# Substitutions in a nanobody directed at an anticodon-binding domain protein

The target is the aminoacyl-tRNA synthetase class I anticodon-binding domain-containing protein from Thermoleophilia.

Target sequence: MDSDAPVRLARAREALAGVEPFDGDHVEAVLRTLPDELGVKGKQVFQPIRVAISGGTVSPGIFESLAALGRDESLARIDAALERAGSSAGATRGDA

Starting nanobody, numbered sequentially along the chain: DVQLVESGGGLVQAGGSLGLSCAASGTTVRDKTFGWYRQAPGKQREMVATSLSDGRTFYADSAKGRFTISRDNAKNTVYLQMNSLKPEDTAVYYCNYLVVRGGPKLVHYWGQGTQVTVSS

All structures and binding outcomes here are computed, and none has been measured.

## L52Y+K105R

In the binder, L52 of CDR2 rests against target A10 and E14, while K105 of CDR3 has no steady partner. The predicted consequence of L52Y+K105R for complex formation is a large loss. No reliable complex emerges. Tyrosine may be too bulky beside the target helix, although the two substitutions cannot be separated.

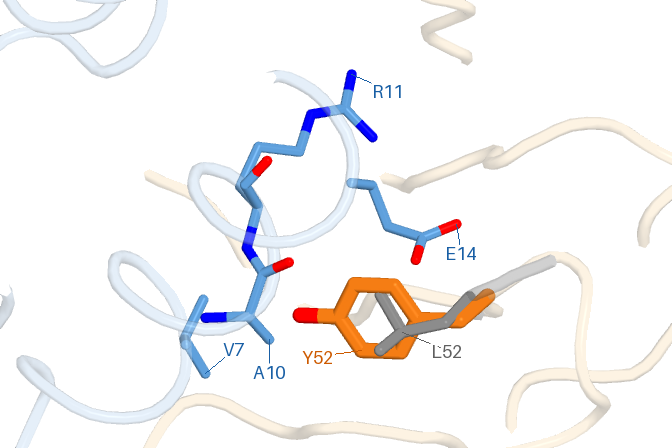
L52Y overlaid on the parent's pose, with the old side chain gray, the new one orange, and target V7, A10, R11 and E14 blue. Here and below, any dashes link polar atoms that lie close in one sampled model; the description keeps to bonds found in a majority of the models.

## T50R+P104E

Binder T50 in CDR2 grazes target A10 and R11, and P104 in CDR3 lies against target H26. T50R+P104E is expected to bind far more loosely than the parent sequence. Its placement is uncertain, but one plausible cause is a long, positive arginine close to target R11.

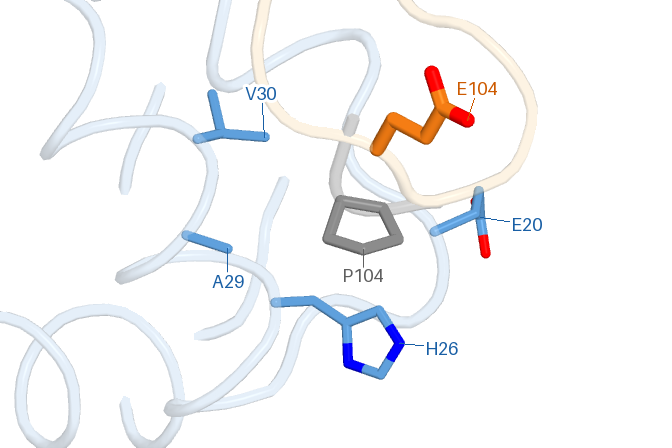
P104E overlaid on the parent's pose, with target E20, H26, A29 and V30.

## G35L+S53I

G35 in the binder's CDR1 just reaches target R11, while S53 in CDR2 hydrogen-bonds to target E14 through both backbone and side chain. If G35L+S53I is made, predicted binding is far worse. The new contacts are unresolved. Isoleucine lacks the bonding hydroxyl, and leucine may crowd the target arginine.

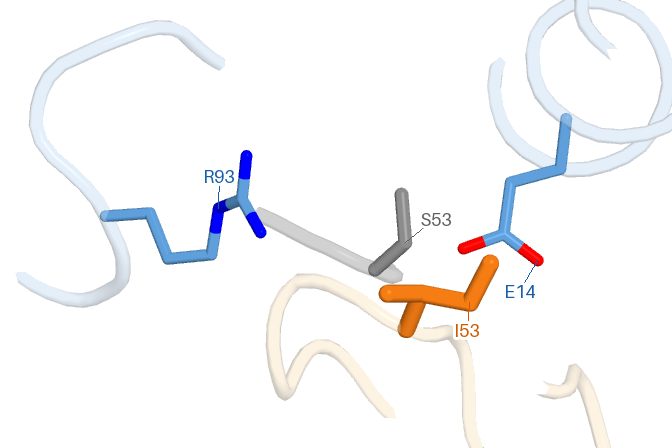
S53I with target E14 and R93.

## G35D+L52T

This pair replaces the binder glycine near target R11 and the leucine against target A10 and E14. The computed effect on binding is a large loss, with no dependable pose. Aspartate could in principle pair with arginine but may lack room here, and threonine offers less nonpolar surface than leucine.

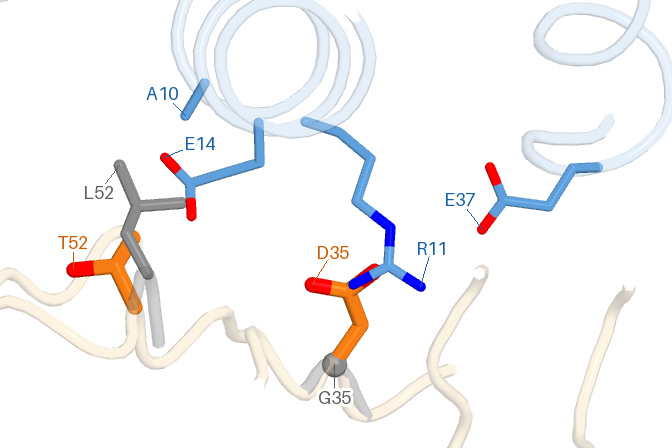
G35D+L52T overlaid on the parent's pose, with target A10, R11, E14 and E37.

## F58Y

Binder F58 in CDR2 nestles among target V7, A10, L82 and S87. F58Y is predicted to bind more loosely than the parent sequence. The variant cannot be placed with confidence. Since only a hydroxyl is added, this largely nonpolar patch probably accommodates a polar group poorly.

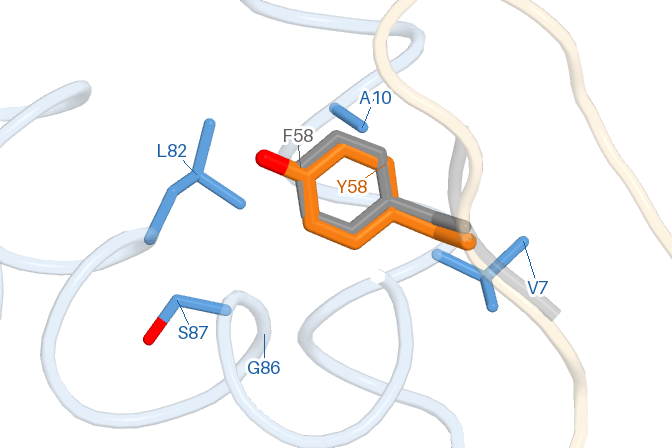
F58Y with target V7, A10, L82 and S87.

## T57I

The neighboring binder residue, T57, only brushes target S87. With T57I, the nanobody is expected to bind worse. No trustworthy pose results, and the marginal original contact does not explain the decline.

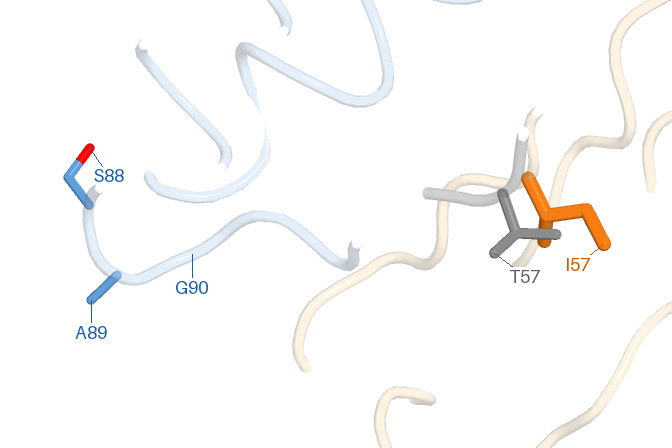
T57I with target S88, A89 and G90.

## R56Y

R56 in the binder's CDR2 forms a salt bridge with target D79, although it also lies near the positive target R13. For complex formation, R56Y brings a large predicted loss. The binding geometry becomes uncertain, suggesting that the salt bridge is worth more than any relief from repulsion.

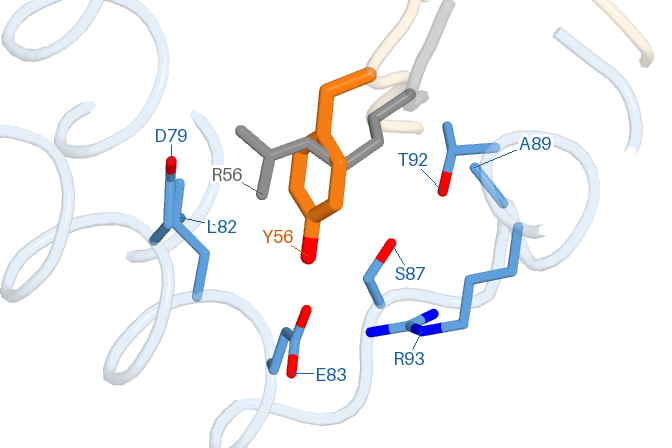
R56Y with target D79, L82, E83 and S87.

## S53G+N96M

Binder S53 hydrogen-bonds to target E14, and N96 in CDR3 does so to target R11. S53G+N96M is modelled as a far looser binder than the parent sequence. No convincing complex forms. Both substitutions remove polar side chains from charged partners, so either could be responsible.

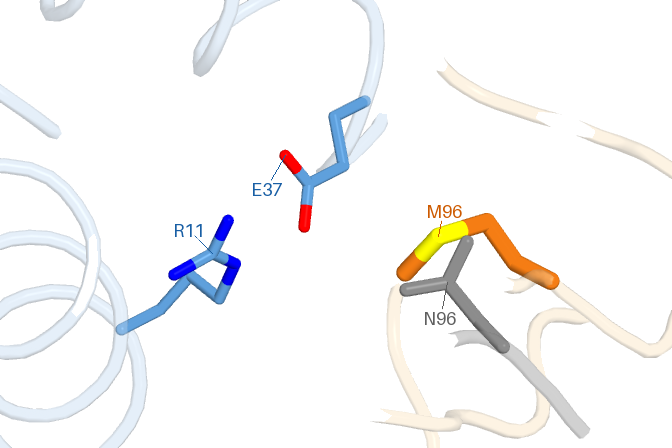
N96M with target R11 and E37.

## L106I

L106 in the binder's CDR3 contacts target A15, V30 and L34. If L106I is made, the nanobody is predicted to bind about equally well. Isoleucine retains target A15 and V30 but loses L34, suggesting some latitude in nonpolar shape. The starting nanobody remains the parent sequence.

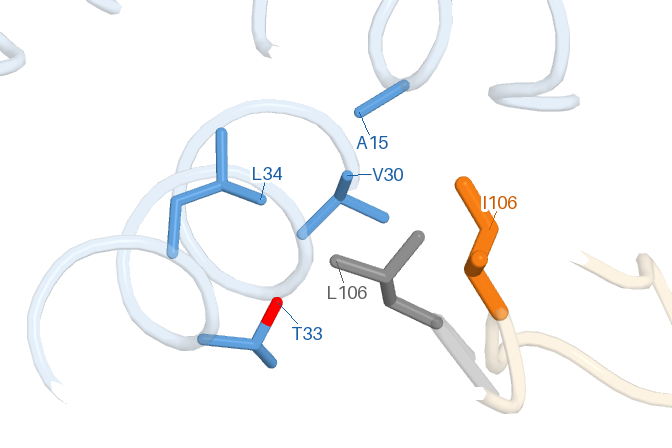
L106I with target A15, V30, T33 and L34.

## H108T

Binder H108, also in CDR3, leans on target E37. The predicted consequence of H108T is a gain in binding. Threonine only skims target R11 and E37, while binder L98 acquires a contact with target E14. A smaller residue may let the loop settle more favorably. H108T is carried into the parent sequence.

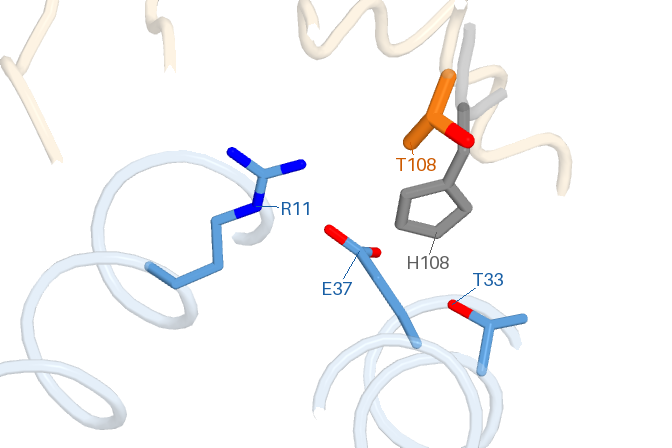
H108T with target R11, T33 and E37.

## T33Y+S53A+L98I

Binder T33 in CDR1 and S53 both hydrogen-bond to target E14, and L98 in CDR3 lies across target R11, E14 and A15. This triple variant is expected to bind far more loosely than the parent sequence. Its contacts cannot be assigned. Weaker hydrogen bonding to target E14 is a possible cause, but no substitution is isolated.

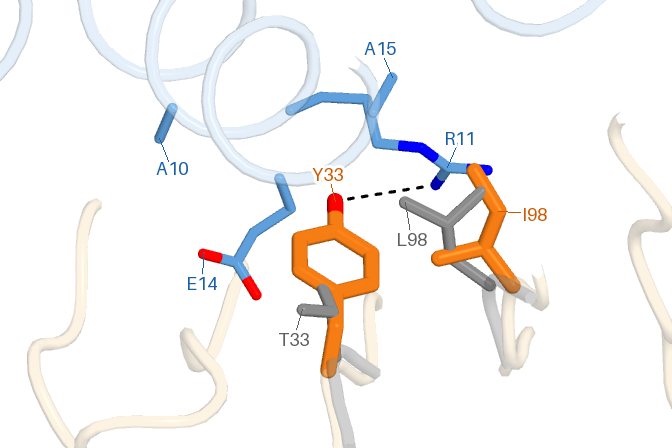
T33Y+L98I with target A10, R11, E14 and A15.

## L98P+G103V

Within the binder's CDR3, L98 meets target R11, E14 and A15, and G103 lightly touches target E20. If L98P+G103V is made, computed binding is far worse, and the pose is unreliable. Introducing proline and removing glycine both restrict the backbone, which may distort the loop.

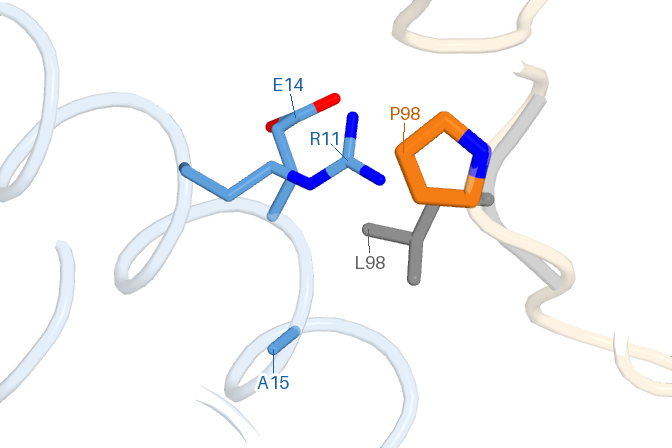
L98P overlaid on the parent's pose, with target R11, E14 and A15.

## G35Y+T108Y

Binder G35 and T108 both make slight contact with target R11, and T108 also with target E37. Placing tyrosine at both gives a large predicted loss in binding. No clear arrangement is found, perhaps because one or both rings cannot fit near the target arginine.

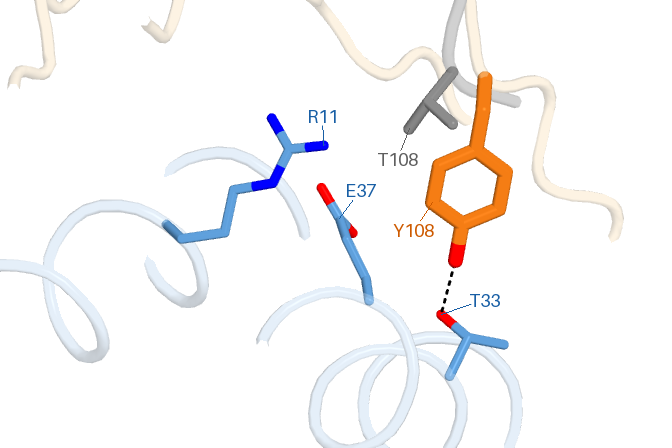
T108Y with target R11, T33 and E37.

## F58I+L98P+L106F

Three nonpolar binder residues change here: F58 (against target V7, A10 and L82), L98 (target R11, E14 and A15) and L106 (target A15, V30 and L34). The variant is predicted to bind far more loosely than the parent sequence. It has no credible pose, and the lost ring, the proline or the added bulk could each contribute.

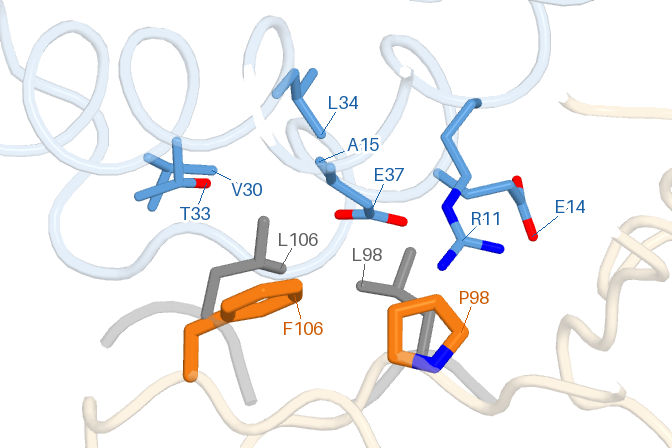
L98P+L106F overlaid on the parent's pose, with target R11, E14, A15, V30 and L34.

## S53R+N96Y

Binder S53 and N96 supply hydrogen bonds to target E14 and R11, respectively. With S53R+N96Y, the nanobody is expected to bind far worse. The interface is left undefined. Although arginine complements glutamate in charge, both replacements may be too large for sites held by short polar residues.

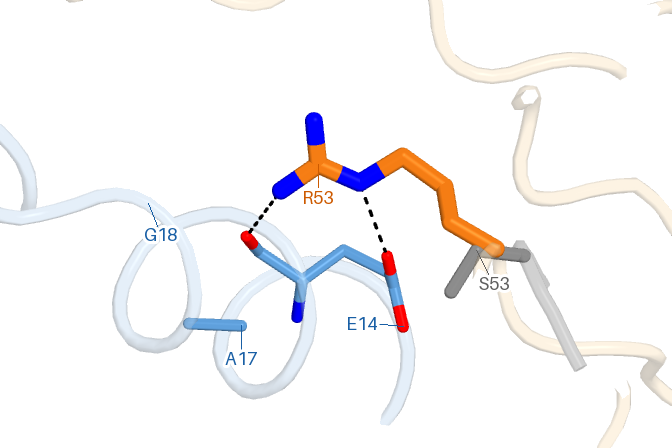
S53R with target E14, A17 and G18.

## G35Q

Binder G35, at the fringe of target R11, now changes alone. The computed consequence for complex formation is a large loss, without a reliable pose. Together with the leucine, aspartate and tyrosine variants, this suggests that position 35 has little room for a side chain, whether at the interface or within the nanobody itself.

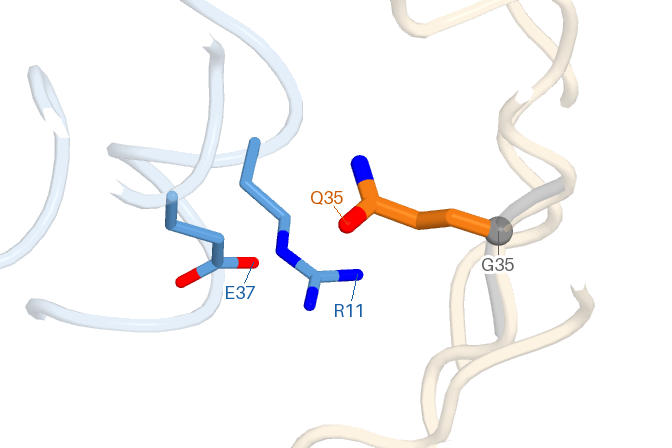
G35Q overlaid on the parent's pose, with target R11 and E37.

## L98A+P104S

Binder L98 covers target R11, E14 and A15, while P104 now only grazes target H26, A29 and V30. L98A+P104S is predicted to bind more tightly than the parent sequence.

A98 keeps just a faint contact with target R11, and S104 sits against target H26. Elsewhere in the binder, V100 gains target V30, T108 presses on target E37, and L106 loses target V30. A smaller side chain and a freer backbone may let CDR3 reseat itself, though neither substitution can be credited alone. Both are carried forward.

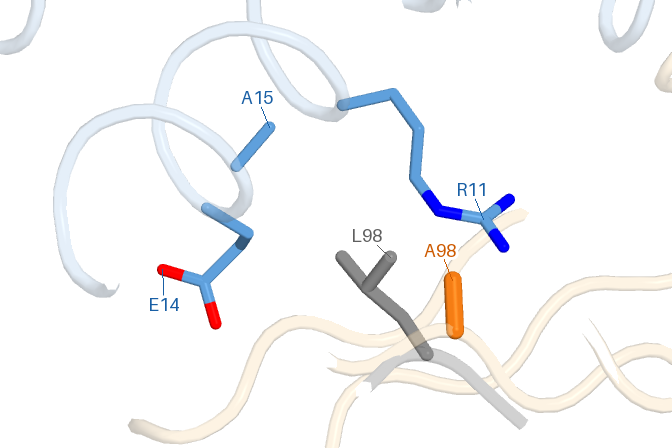
L98A with target R11, E14 and A15.

## T33Y+L106M+T108D

Binder T33 contacts target R11 and hydrogen-bonds to target E14. Binder L106 now lies against target T33 and L34, and T108 hydrogen-bonds to target E37. If T33Y+L106M+T108D is made, the nanobody is predicted to bind better, and all three are kept.

Y33 touches both target R11 and E14, with its hydrogen bond now to R11. M106 reaches target R11, A15 and T33, while binder L52 loses target E14. Closer enclosure of the target arginine may account for the gain. D108 sits against the like-charged target E37, so it may be tolerated rather than helpful. T33Y also appeared in T33Y+S53A+L98I, which suggests that the earlier loss depended on its companions or the surrounding sequence.

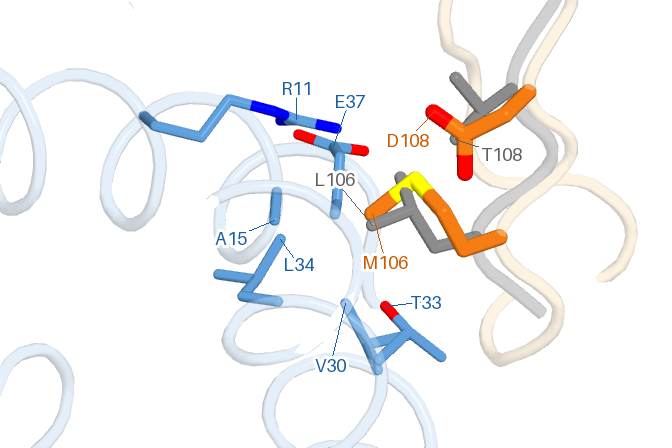
L106M+T108D with target R11, A15, T33, L34 and E37.

## The resulting design and the target's preferences

The best design overall is T33Y+L98A+P104S+L106M+H108D. It has a confidently modelled interface and is predicted to bind far better than the starting nanobody.

Final sequence: DVQLVESGGGLVQAGGSLGLSCAASGTTVRDKYFGWYRQAPGKQREMVATSLSDGRTFYADSAKGRFTISRDNAKNTVYLQMNSLKPEDTAVYYCNYAVVRGGSKMVDYWGQGTQVTVSS

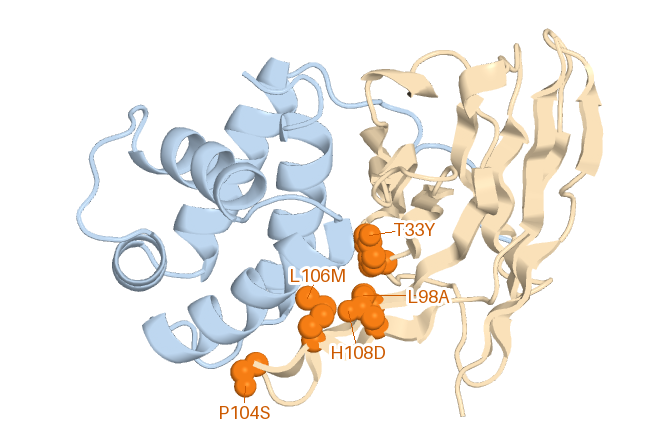
The final complex, with the target pale blue, the binder pale orange and side chains that differ from the start as orange spheres.

The predictions favor keeping the binder's CDR2 intact. This means a small hydrogen-bonding serine at 53 for target E14, arginine at 56 for target D79, phenylalanine at 58 for target V7, A10 and L82, and leucine at 52 over target A10. Single substitutions support keeping R56, T57 and F58, whereas the evidence for L52 and S53 comes from combinations. The framework adds contacts that were never varied, including binder Y37 with target E37 and L38, R45 with the backbone of target D36 and E37, and M47 with target V7, R11 and L38.

Around target R11, the favored combination is tyrosine at binder position 33, glycine at 35 and a flexible nonpolar residue at 106. In CDR3 it also includes small residues at 98, 104 and 108, with V100 against target A15, G18 and V30, and G103 bonded backbone to backbone with target E20.

The predictions disfavor replacing G35, adding a hydroxyl at 58 and giving up the salt bridge at 56. With less certainty, since they were tried only in combination, they also disfavor proline at 98 and bulky residues at 50, 52, 53, 96 and 108.